The starting design is a nanobody modelled against a DUF4242 domain-containing protein from Pseudomonadota.

Target sequence: MPQYMVERHLPGITPEQLTAAASRAKQVTAKLTNEGKPVRYLRSTFVPSEEKCFCLFEAPSAERVREANVLAEIPLLRITEVAHIAADDLA

Starting nanobody: QVQLQESGGGLVQPGGSLTLSCAASGYTIEYYAMGWFRQAPGKENEGVAAIFTRTGRTTYADSVKGRFTISRDNAKDTVYLRMNSLKPEDTAIYYCASGLFLTLRPSEYRYWGQGTQVTVSS

Predicted structure:
């Protein structure tokens, strides 16, 4: 399945709030998947200097990712399809 | 710079109605939570109503349920509080605030307006 990056601006977020939001994203995506709507929360990268979070999801479409994030009620700015290059995949 | 500016406060008779407005500048409210809070003299700041602006989901203090309605206009970056059936105990300074998540806890809101006075008196 394609992967999507969700960009969020989270001014003033605390570590406790960040962990709680991540847990909610995990729970919502698991619920949707159990209902036959595949979407998986993979990880988040938080950038403290910009107060931004970049959250990675796997789903058949951007609309499925939007559905999960709207249900989780976590701030989002935009959703972008992404591809990854990992060092371990290179010679 | 984020600024929140309340307006619409005033003097009203018991049973009357007012609508408060909160205009945000330097900020796109659609992505966040917005709330209305109030403080009467000698009392602590209390949450009145809040909205998660993306979904429109709301929460209200028990004391205002059925009488107050929070709404938003994301295109204007503005949040409203329609107050009906006003009582003397609703007299307070009303503050608009912005935070990340839907809650009535004042401590979770980062940006605050200056407040607008609502006085309910015969």
């Amino acid at each position: 399945m394609p992967q999507y990056m969700v960009e969020r601006h989270l001014p003033g977020i605390t570590p406790e709030q960040l962990t709680a939001a991540a847990s909610r994203a995990k729970q919502v995506t698991a619920k949707l998947t159990n209902e036959g709507k595949p979407v998986r929360y993979l990880r988040s990268t938080f950038v403290p200097s910009e107060e931004k979070c970049f959250c990675l999801f796997e789903a058949p479409s951007a609309e499925r990712v939007r559905e999960a994030n709207v249900l989780a009620e976590i701030p989002l700015l935009r959703i972008t399809e992404v591809a990854h290059i990992a060092a371990d995949d290179l010679a | 710079q984020v600024q929140l500016q309340e307006s619409g406060g005033g003097l009203v008779q018991p049973g009357g109605s007012l609508t408060l407005s909160c205009a945000a500048s330097g900020y796109t409210i659609e992505y966040y939570a917005m709330g209305w809070f109030r403080q009467a003299p000698g009392k602590e700041n209390e949450g009145v109503a809040a909205i998660f602006t993306r979904t429109g989901r709301t929460t209200y203090a028990d004391s205002v349920k059925g009488r107050f309605t929070i709404s938003r206009d994301n295109a204007k970056d503005t949040v409203y509080l329609r107050m009906n059936s006003l009582k003397p105990e609703d007299t307070a300074i009303y503050y608009c605030a912005s935070g990340l998540f839907l809650t009535l806890r004042p401590s979770e809101y980062r940006y605050w307006g200056q407040g607008t006075q609502v006085t309910v008196s015969s």

Residues are numbered sequentially along each chain, not by an antibody scheme. All structures and binding outcomes here come from computation, and none has been measured.

The nanobody sits across two target loops, around Pro11 and Pro75. Its CDR1 tyrosines meet target His9 and the stretch from Pro75 to Leu77, while CDR2 gathers around target Glu73. In CDR3, Leu100 and Phe101 lie against both loops, Glu108 reaches target Gln17, and Arg110 reaches target Glu51. Each mutant is made from, and compared with, the best design so far: the incumbent.

What happens with Tyr32 to Arg, Phe52 to Ile, Arg57 to Thr and Glu108 to Thr together? Tyr32 hydrogen-bonds to the target's His9 backbone and lies against Pro75. Phe52 and Arg57 touch target Glu73, Arg57 through a salt bridge, and Glu108 hydrogen-bonds to target Gln17.

Result: Predicted binding is far weaker, with no reliable pose. All three CDRs change at once, so no single edit can be blamed.

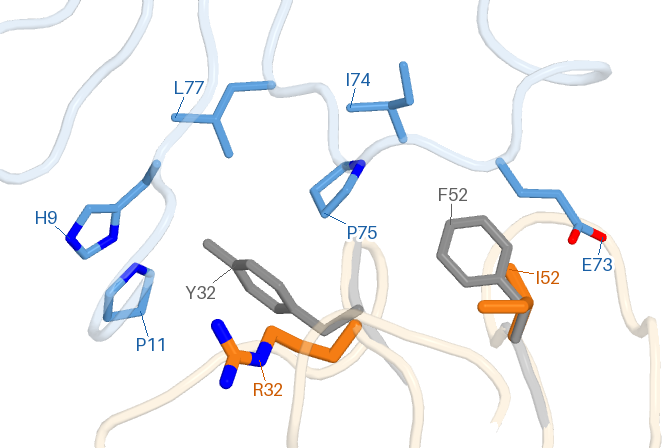
Phe52 to Ile and Tyr32 to Arg, overlaid on the incumbent's pose near target His9, Glu73 and Pro75, with old side chains gray, new ones orange and target residues blue. Throughout, dashed lines are the polar contacts of just the one model drawn; a bond that most other predictions lack is treated as absent in the text.

How does a mutant with Phe52 to Tyr, Arg57 to Pro, Arg110 to Tyr and Tyr111 to Trp fare? The first two positions contact target Glu73. Arg110 rests on target Pro11 and Gly12 and pairs with Glu51, while Tyr111 only grazes Pro11.

Result: It is expected to be a much weaker binder, and its placement is uncertain. Removing two salt bridges may contribute, as may a backbone-restricting proline in CDR2.

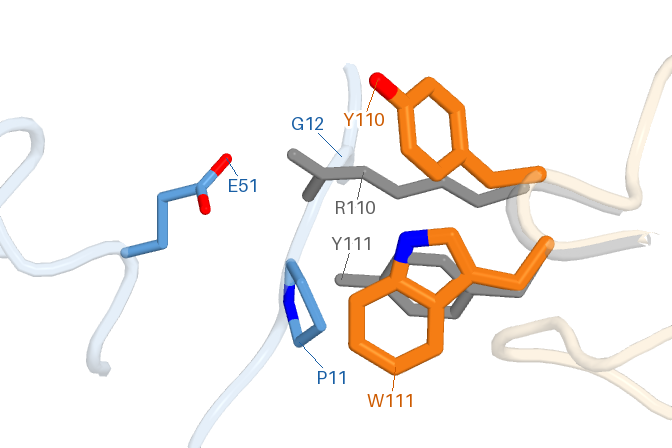
Arg110 to Tyr and Tyr111 to Trp, overlaid on the incumbent's pose near target Pro11, Gly12 and Glu51.

What does Tyr31 to His do? This CDR1 tyrosine lies against target Leu76 and Leu77.

Result: The mutant is predicted to bind more tightly and becomes the incumbent. His31 keeps the Leu77 contact and hydrogen-bonds to the target's Leu76 backbone, as the binder's Arg54 now does too. The smaller, polar ring probably suits the exposed backbone there.

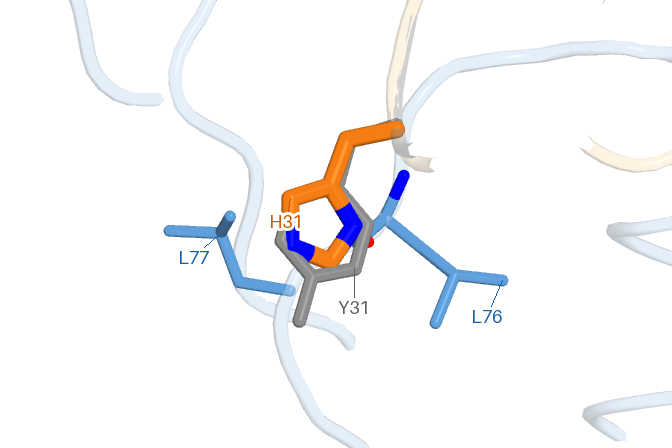
Tyr31 to His, beside target Leu76 and Leu77.

What about Tyr32 to Arg alone? The tyrosine bonds to the target's His9 backbone and packs against Pro75.

Result: The edit is predicted to be very damaging, and no dependable pose emerges. With these neighbours, a flexible, charged chain may be a poor substitute for a ring that spans both contacts.

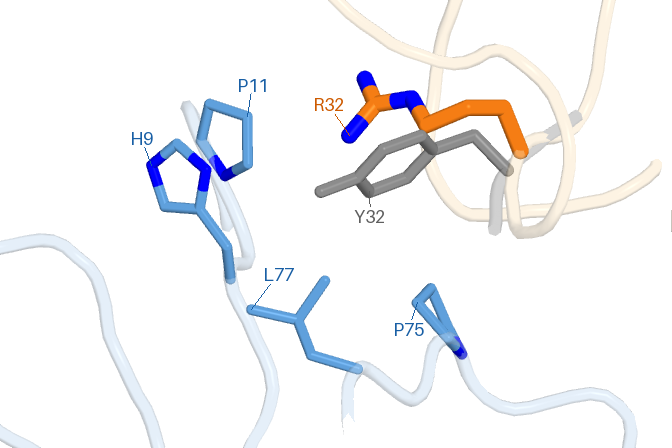
Tyr32 to Arg, overlaid on the incumbent's pose near target His9 and Pro75.

What comes of combining Ile29 to Phe, His31 to Tyr, Arg54 to Glu and Arg105 to Asp? Ile29 and Arg105 have no lasting target contact. His31 and Arg54 both bond to the target's Leu76 backbone, and Arg54 sits near the like charge of target Arg66.

Result: The mutant is predicted to bind far more weakly, without a settled pose. Glutamate might have complemented target Arg66, but any benefit is hidden in a set that replaces both partners of the Leu76 backbone.

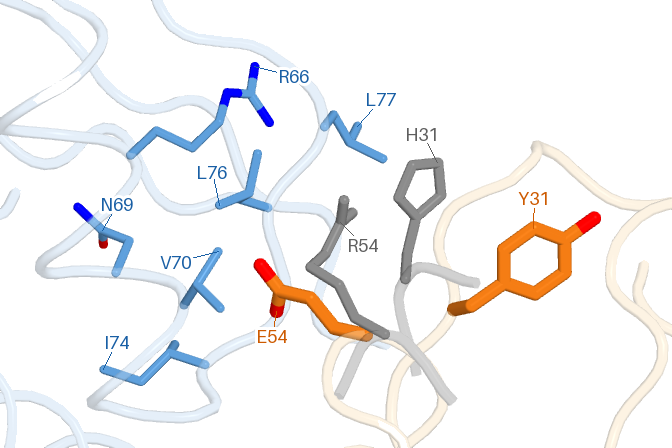
Arg54 to Glu and His31 to Tyr, overlaid on the incumbent's pose near target Arg66, Val70 and Leu76.

What is the effect of Leu100 to Asp? This CDR3 leucine nestles among target Leu10, Pro11, Ile13 and Pro75.

Result: It is expected to hurt badly, leaving the pose uncertain. A carboxylate would probably have to shed water in this nonpolar patch with no positive partner to compensate.

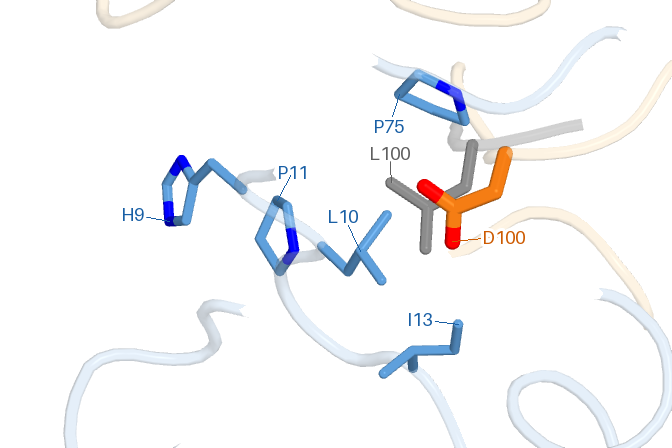
Leu100 to Asp, among target Leu10, Pro11, Ile13 and Pro75.

And Leu100 to Ile, which puts an isomer of leucine among the same four target residues?

Result: Predicted binding is weaker. Ile100 keeps target Leu10, Ile13 and Pro75 but loses Pro11, which the binder's Tyr32 picks up. Neighbouring Phe101 loses target Ile74 and Pro75. Branching close to the backbone may nudge CDR3 out of its fit.

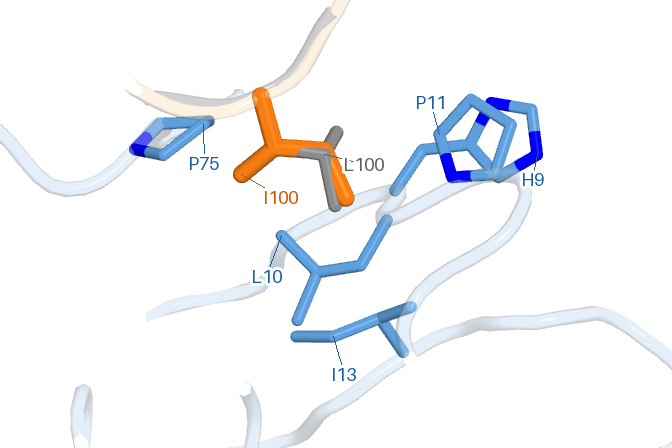
Leu100 to Ile, among target Leu10, Pro11, Ile13 and Pro75.

How does Tyr32 to Asn fare? It puts a small amide where the tyrosine touches target Pro75 and bonds to the His9 backbone.

Result: This mutant is expected to be a far weaker binder, and it cannot be placed with confidence. Asparagine can form hydrogen bonds but is probably too short to make this one.

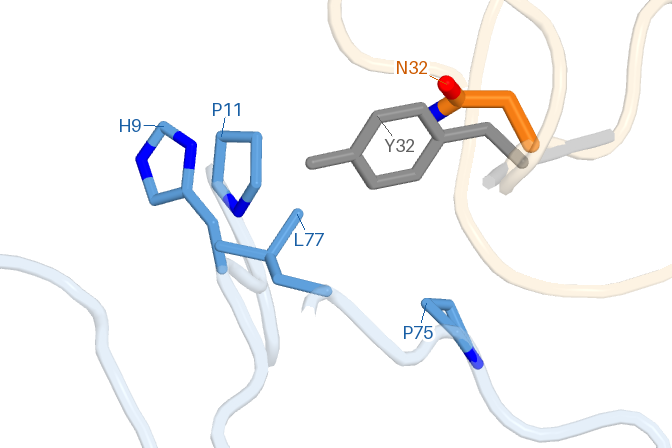
Tyr32 to Asn, overlaid on the incumbent's pose near target His9 and Pro75.

What if Tyr32 to Lys, Arg54 to Ala, Arg110 to Gln and Tyr111 to Trp come together? Tyr32 and Arg54 bond to the target backbone at His9 and Leu76, respectively. Arg110 pairs with target Glu51, and both it and Tyr111 touch Pro11.

Result: Predicted binding is much weaker, with no trustworthy pose. Several polar contacts are disturbed at once, and their shares cannot be separated.

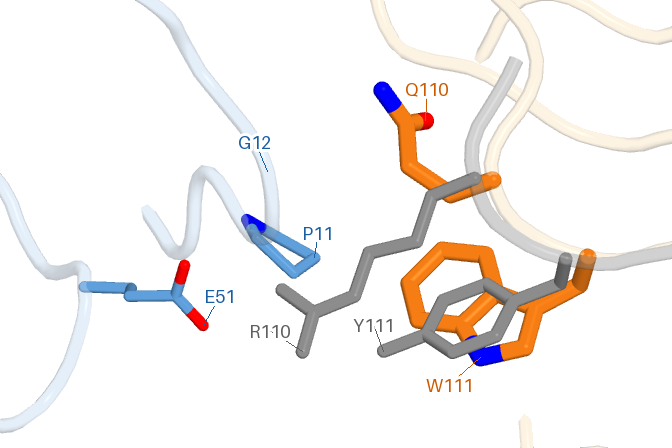
Arg110 to Gln and Tyr111 to Trp, near target Pro11, Gly12 and Glu51.

What does Ile29 to Glu do? This CDR1 isoleucine makes no consistent contact with the target.

Result: The edit is predicted to be severely damaging, and the pose becomes unreliable. Target contacts do not explain this. Ile29 may support CDR1 from within, a role for which a charged residue is poorly suited.

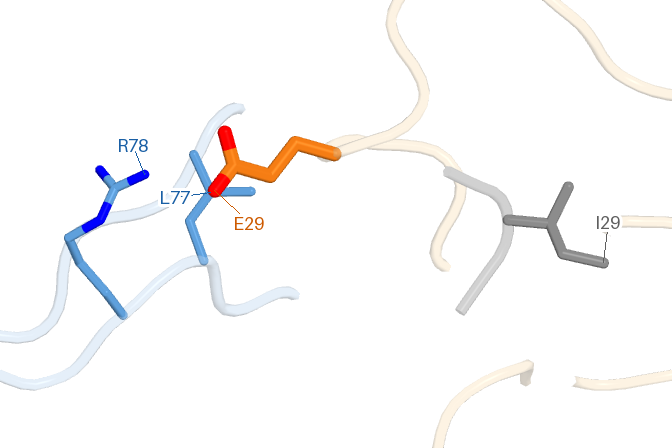
Ile29 to Glu, overlaid on the incumbent's pose with target Leu77 and Arg78.

What about Phe101 to Tyr? It adds a hydroxyl to the CDR3 ring lying against target Ile13, Gln17, Ala21, Ile74 and Pro75.

Result: The mutant is predicted to bind much more weakly and has no well-defined pose. This mostly nonpolar pocket probably lacks either the room or a bonding partner for the hydroxyl.

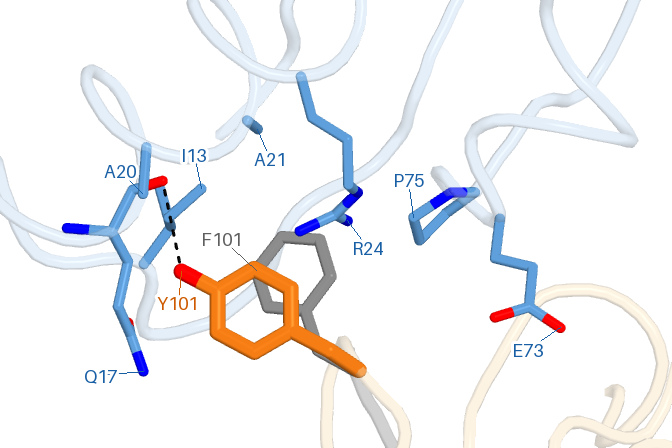
Phe101 to Tyr, near target Ile13, Gln17, Ala21 and Pro75.

How does Leu100 to Asn compare? A neutral amide replaces the leucine touching target Leu10, Pro11, Ile13 and Pro75.

Result: Predicted binding is stronger, and this mutant takes over as the incumbent. Asn100 rests on target Leu10 and hydrogen-bonds to the Pro11 backbone. Elsewhere, the binder's Phe101 loses target Gln17, and Arg110 loses its Gly12 packing and Glu51 salt bridge. The new bond apparently outweighs these losses, and unlike aspartate, asparagine can donate it and brings no charge.

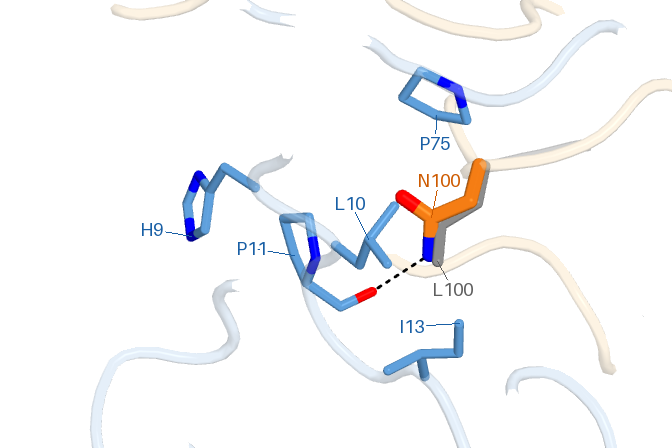
Leu100 to Asn, among target Leu10, Pro11, Ile13 and Pro75.

What follows from His31 to Ile, Phe52 to Tyr, Arg54 to Glu and Asn100 to Leu? His31 and Arg54 bond to the target's Leu76 backbone, Phe52 touches target Glu73, and Asn100 bonds to the Pro11 backbone.

Result: Together they are expected to hurt. Ile31 makes no stable contact and Glu54 only brushes target Val70, though Tyr52 still meets Glu73 and Leu100 packs against Leu10, Pro11 and Pro75. The binder's Tyr32 also loses its bond to target His9. The loss of hydrogen bonds to the target backbone is a plausible cause.

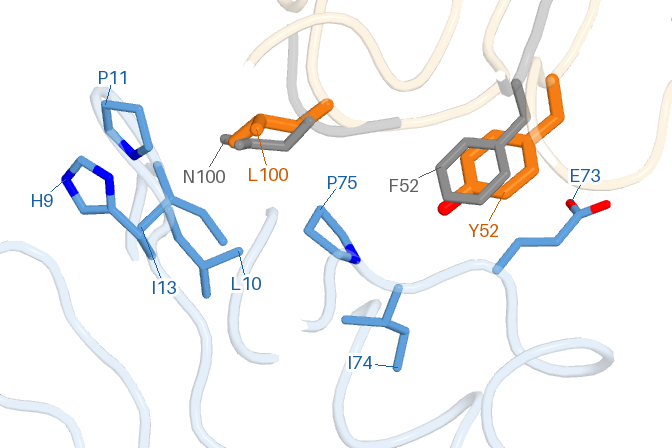
Asn100 to Leu and Phe52 to Tyr, near target Leu10, Pro11, Glu73 and Pro75.

What does Arg110 to His change? In the incumbent, this arginine only skims target Pro11 and Gly12.

Result: The edit is predicted to be tolerated, with binding about the same, and is not kept. His110 packs against target Pro11 and bonds to its backbone. With the salt bridge already gone, there was probably little to lose.

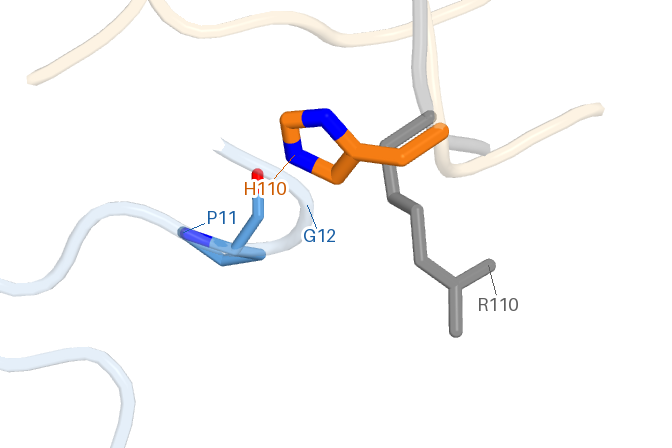
Arg110 to His, beside target Pro11 and Gly12.

What happens with Arg57 to Ser? This CDR2 arginine lies along target Glu73 and forms a salt bridge with it.

Result: The mutant is expected to be a weaker binder. Ser57 hydrogen-bonds to target Glu73, while the binder's Thr55 gains packing on Glu73 and Phe52 on Ile74. These neutral contacts seem not to replace the charge pair.

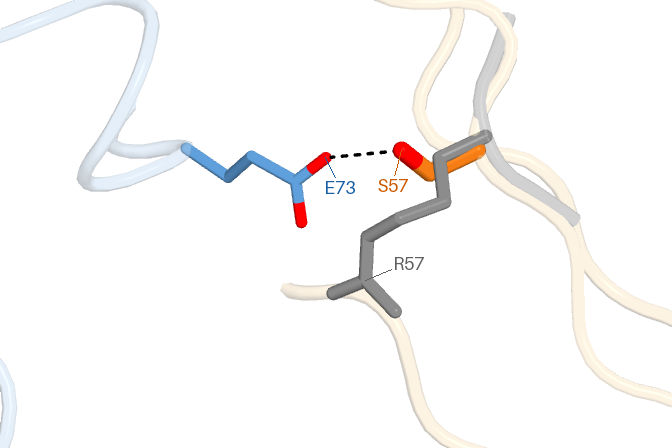
Arg57 to Ser, beside target Glu73.

How about Glu108 to Leu? This CDR3 glutamate hydrogen-bonds to Gln17 on a target helix.

Result: Predicted binding is far weaker. Leu108 scarcely reaches target Gln17, and new packing by the binder's Arg54 on target Val70 and Thr55 on Glu73 does not compensate. Leucine cannot accept a hydrogen bond, which likely accounts for much of the loss.

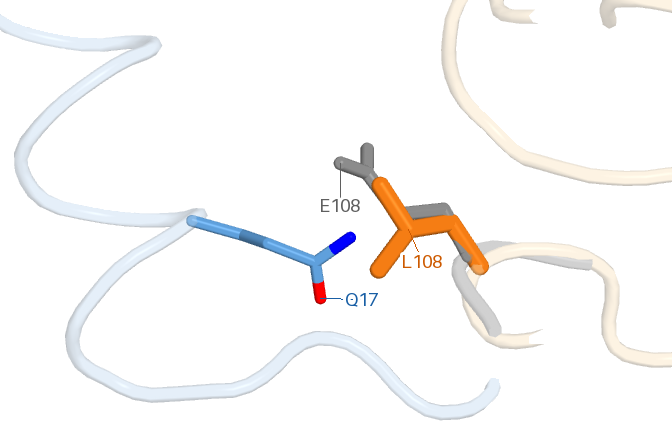
Glu108 to Leu, beside target Gln17.

What do His31 to Tyr, Tyr32 to Arg, Thr53 to Ser and Arg110 to His do together? His31 bonds to the target's Leu76 backbone and touches Leu77. Tyr32 bonds to the His9 backbone and touches Pro11 and Pro75. Thr53 has no regular target contact, and Arg110 grazes Pro11 and Gly12.

Result: The mutant is predicted to bind more tightly, and all four edits are kept. Tyr31 hydrogen-bonds to target Arg66 and packs against Pro75 and Leu76. Arg32 retains the His9 bond and Pro75 contact, His110 rests on Pro11, and Ser53 makes no steady contact. The binder's Arg54 gives up its Leu76 bond and leaves the like charge of target Arg66 to pack against Val70, which may relieve repulsion. No single edit can take the credit. Arg32 was predicted to be very damaging earlier, so its effect evidently depends on the surrounding residues.

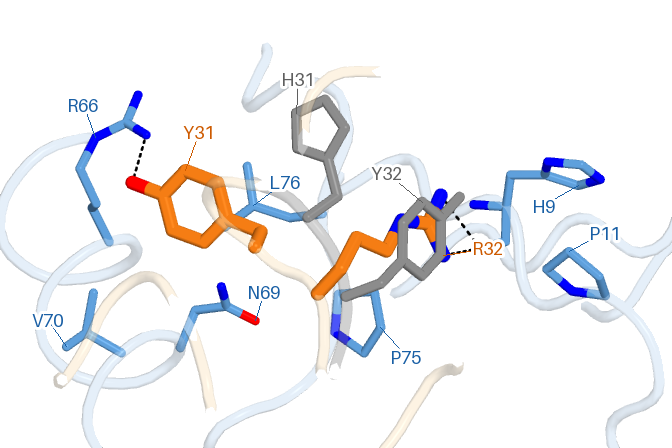
His31 to Tyr and Tyr32 to Arg, near target His9, Arg66, Pro75 and Leu76.

This mutant is the best design overall, with a confidently modelled interface and much stronger predicted binding than the start. Its net edits are Tyr32 to Arg, Thr53 to Ser, Leu100 to Asn and Arg110 to His.

Final nanobody: QVQLQESGGGLVQPGGSLTLSCAASGYTIEYRAMGWFRQAPGKENEGVAAIFSRTGRTTYADSVKGRFTISRDNAKDTVYLRMNSLKPEDTAIYYCASGNFLTLRPSEYHYWGQGTQVTVSS

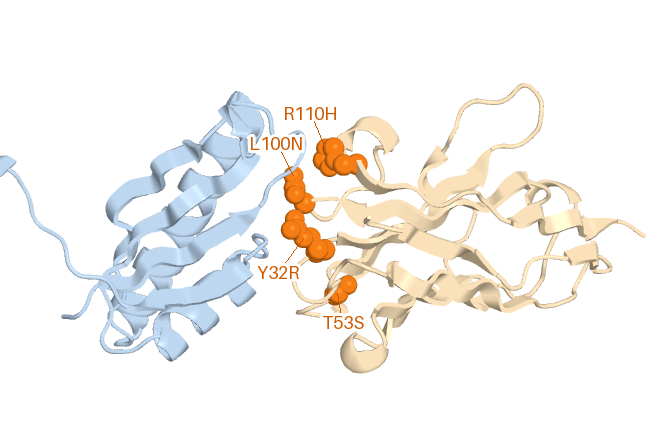
The final complex, with the target pale blue, the binder pale orange and side chains that differ from the start as orange spheres.

The predictions favor a binder that combines nonpolar packing around target Pro75 with hydrogen bonds to exposed target backbone. In CDR3, that means phenylalanine at 101 against target Ile13 and Ala21, a neutral amide at 100 for the Pro11 backbone, and a hydrogen-bond acceptor such as Glu108 for Gln17. In CDR2, they favor a positive charge at 57 facing target Glu73. In CDR1, position 31 suits a ring that can hydrogen-bond, and position 32 a side chain that reaches the target's His9 backbone: tyrosine, or arginine in the final combination. Position 110 accepts arginine or histidine once Asn100 is present.

The predictions disfavor aspartate or isoleucine at binder position 100, a hydroxyl on the ring at 101, leucine at 108, serine at 57, asparagine at 32 and glutamate at 29, even though Ile29 makes no steady contact with the target.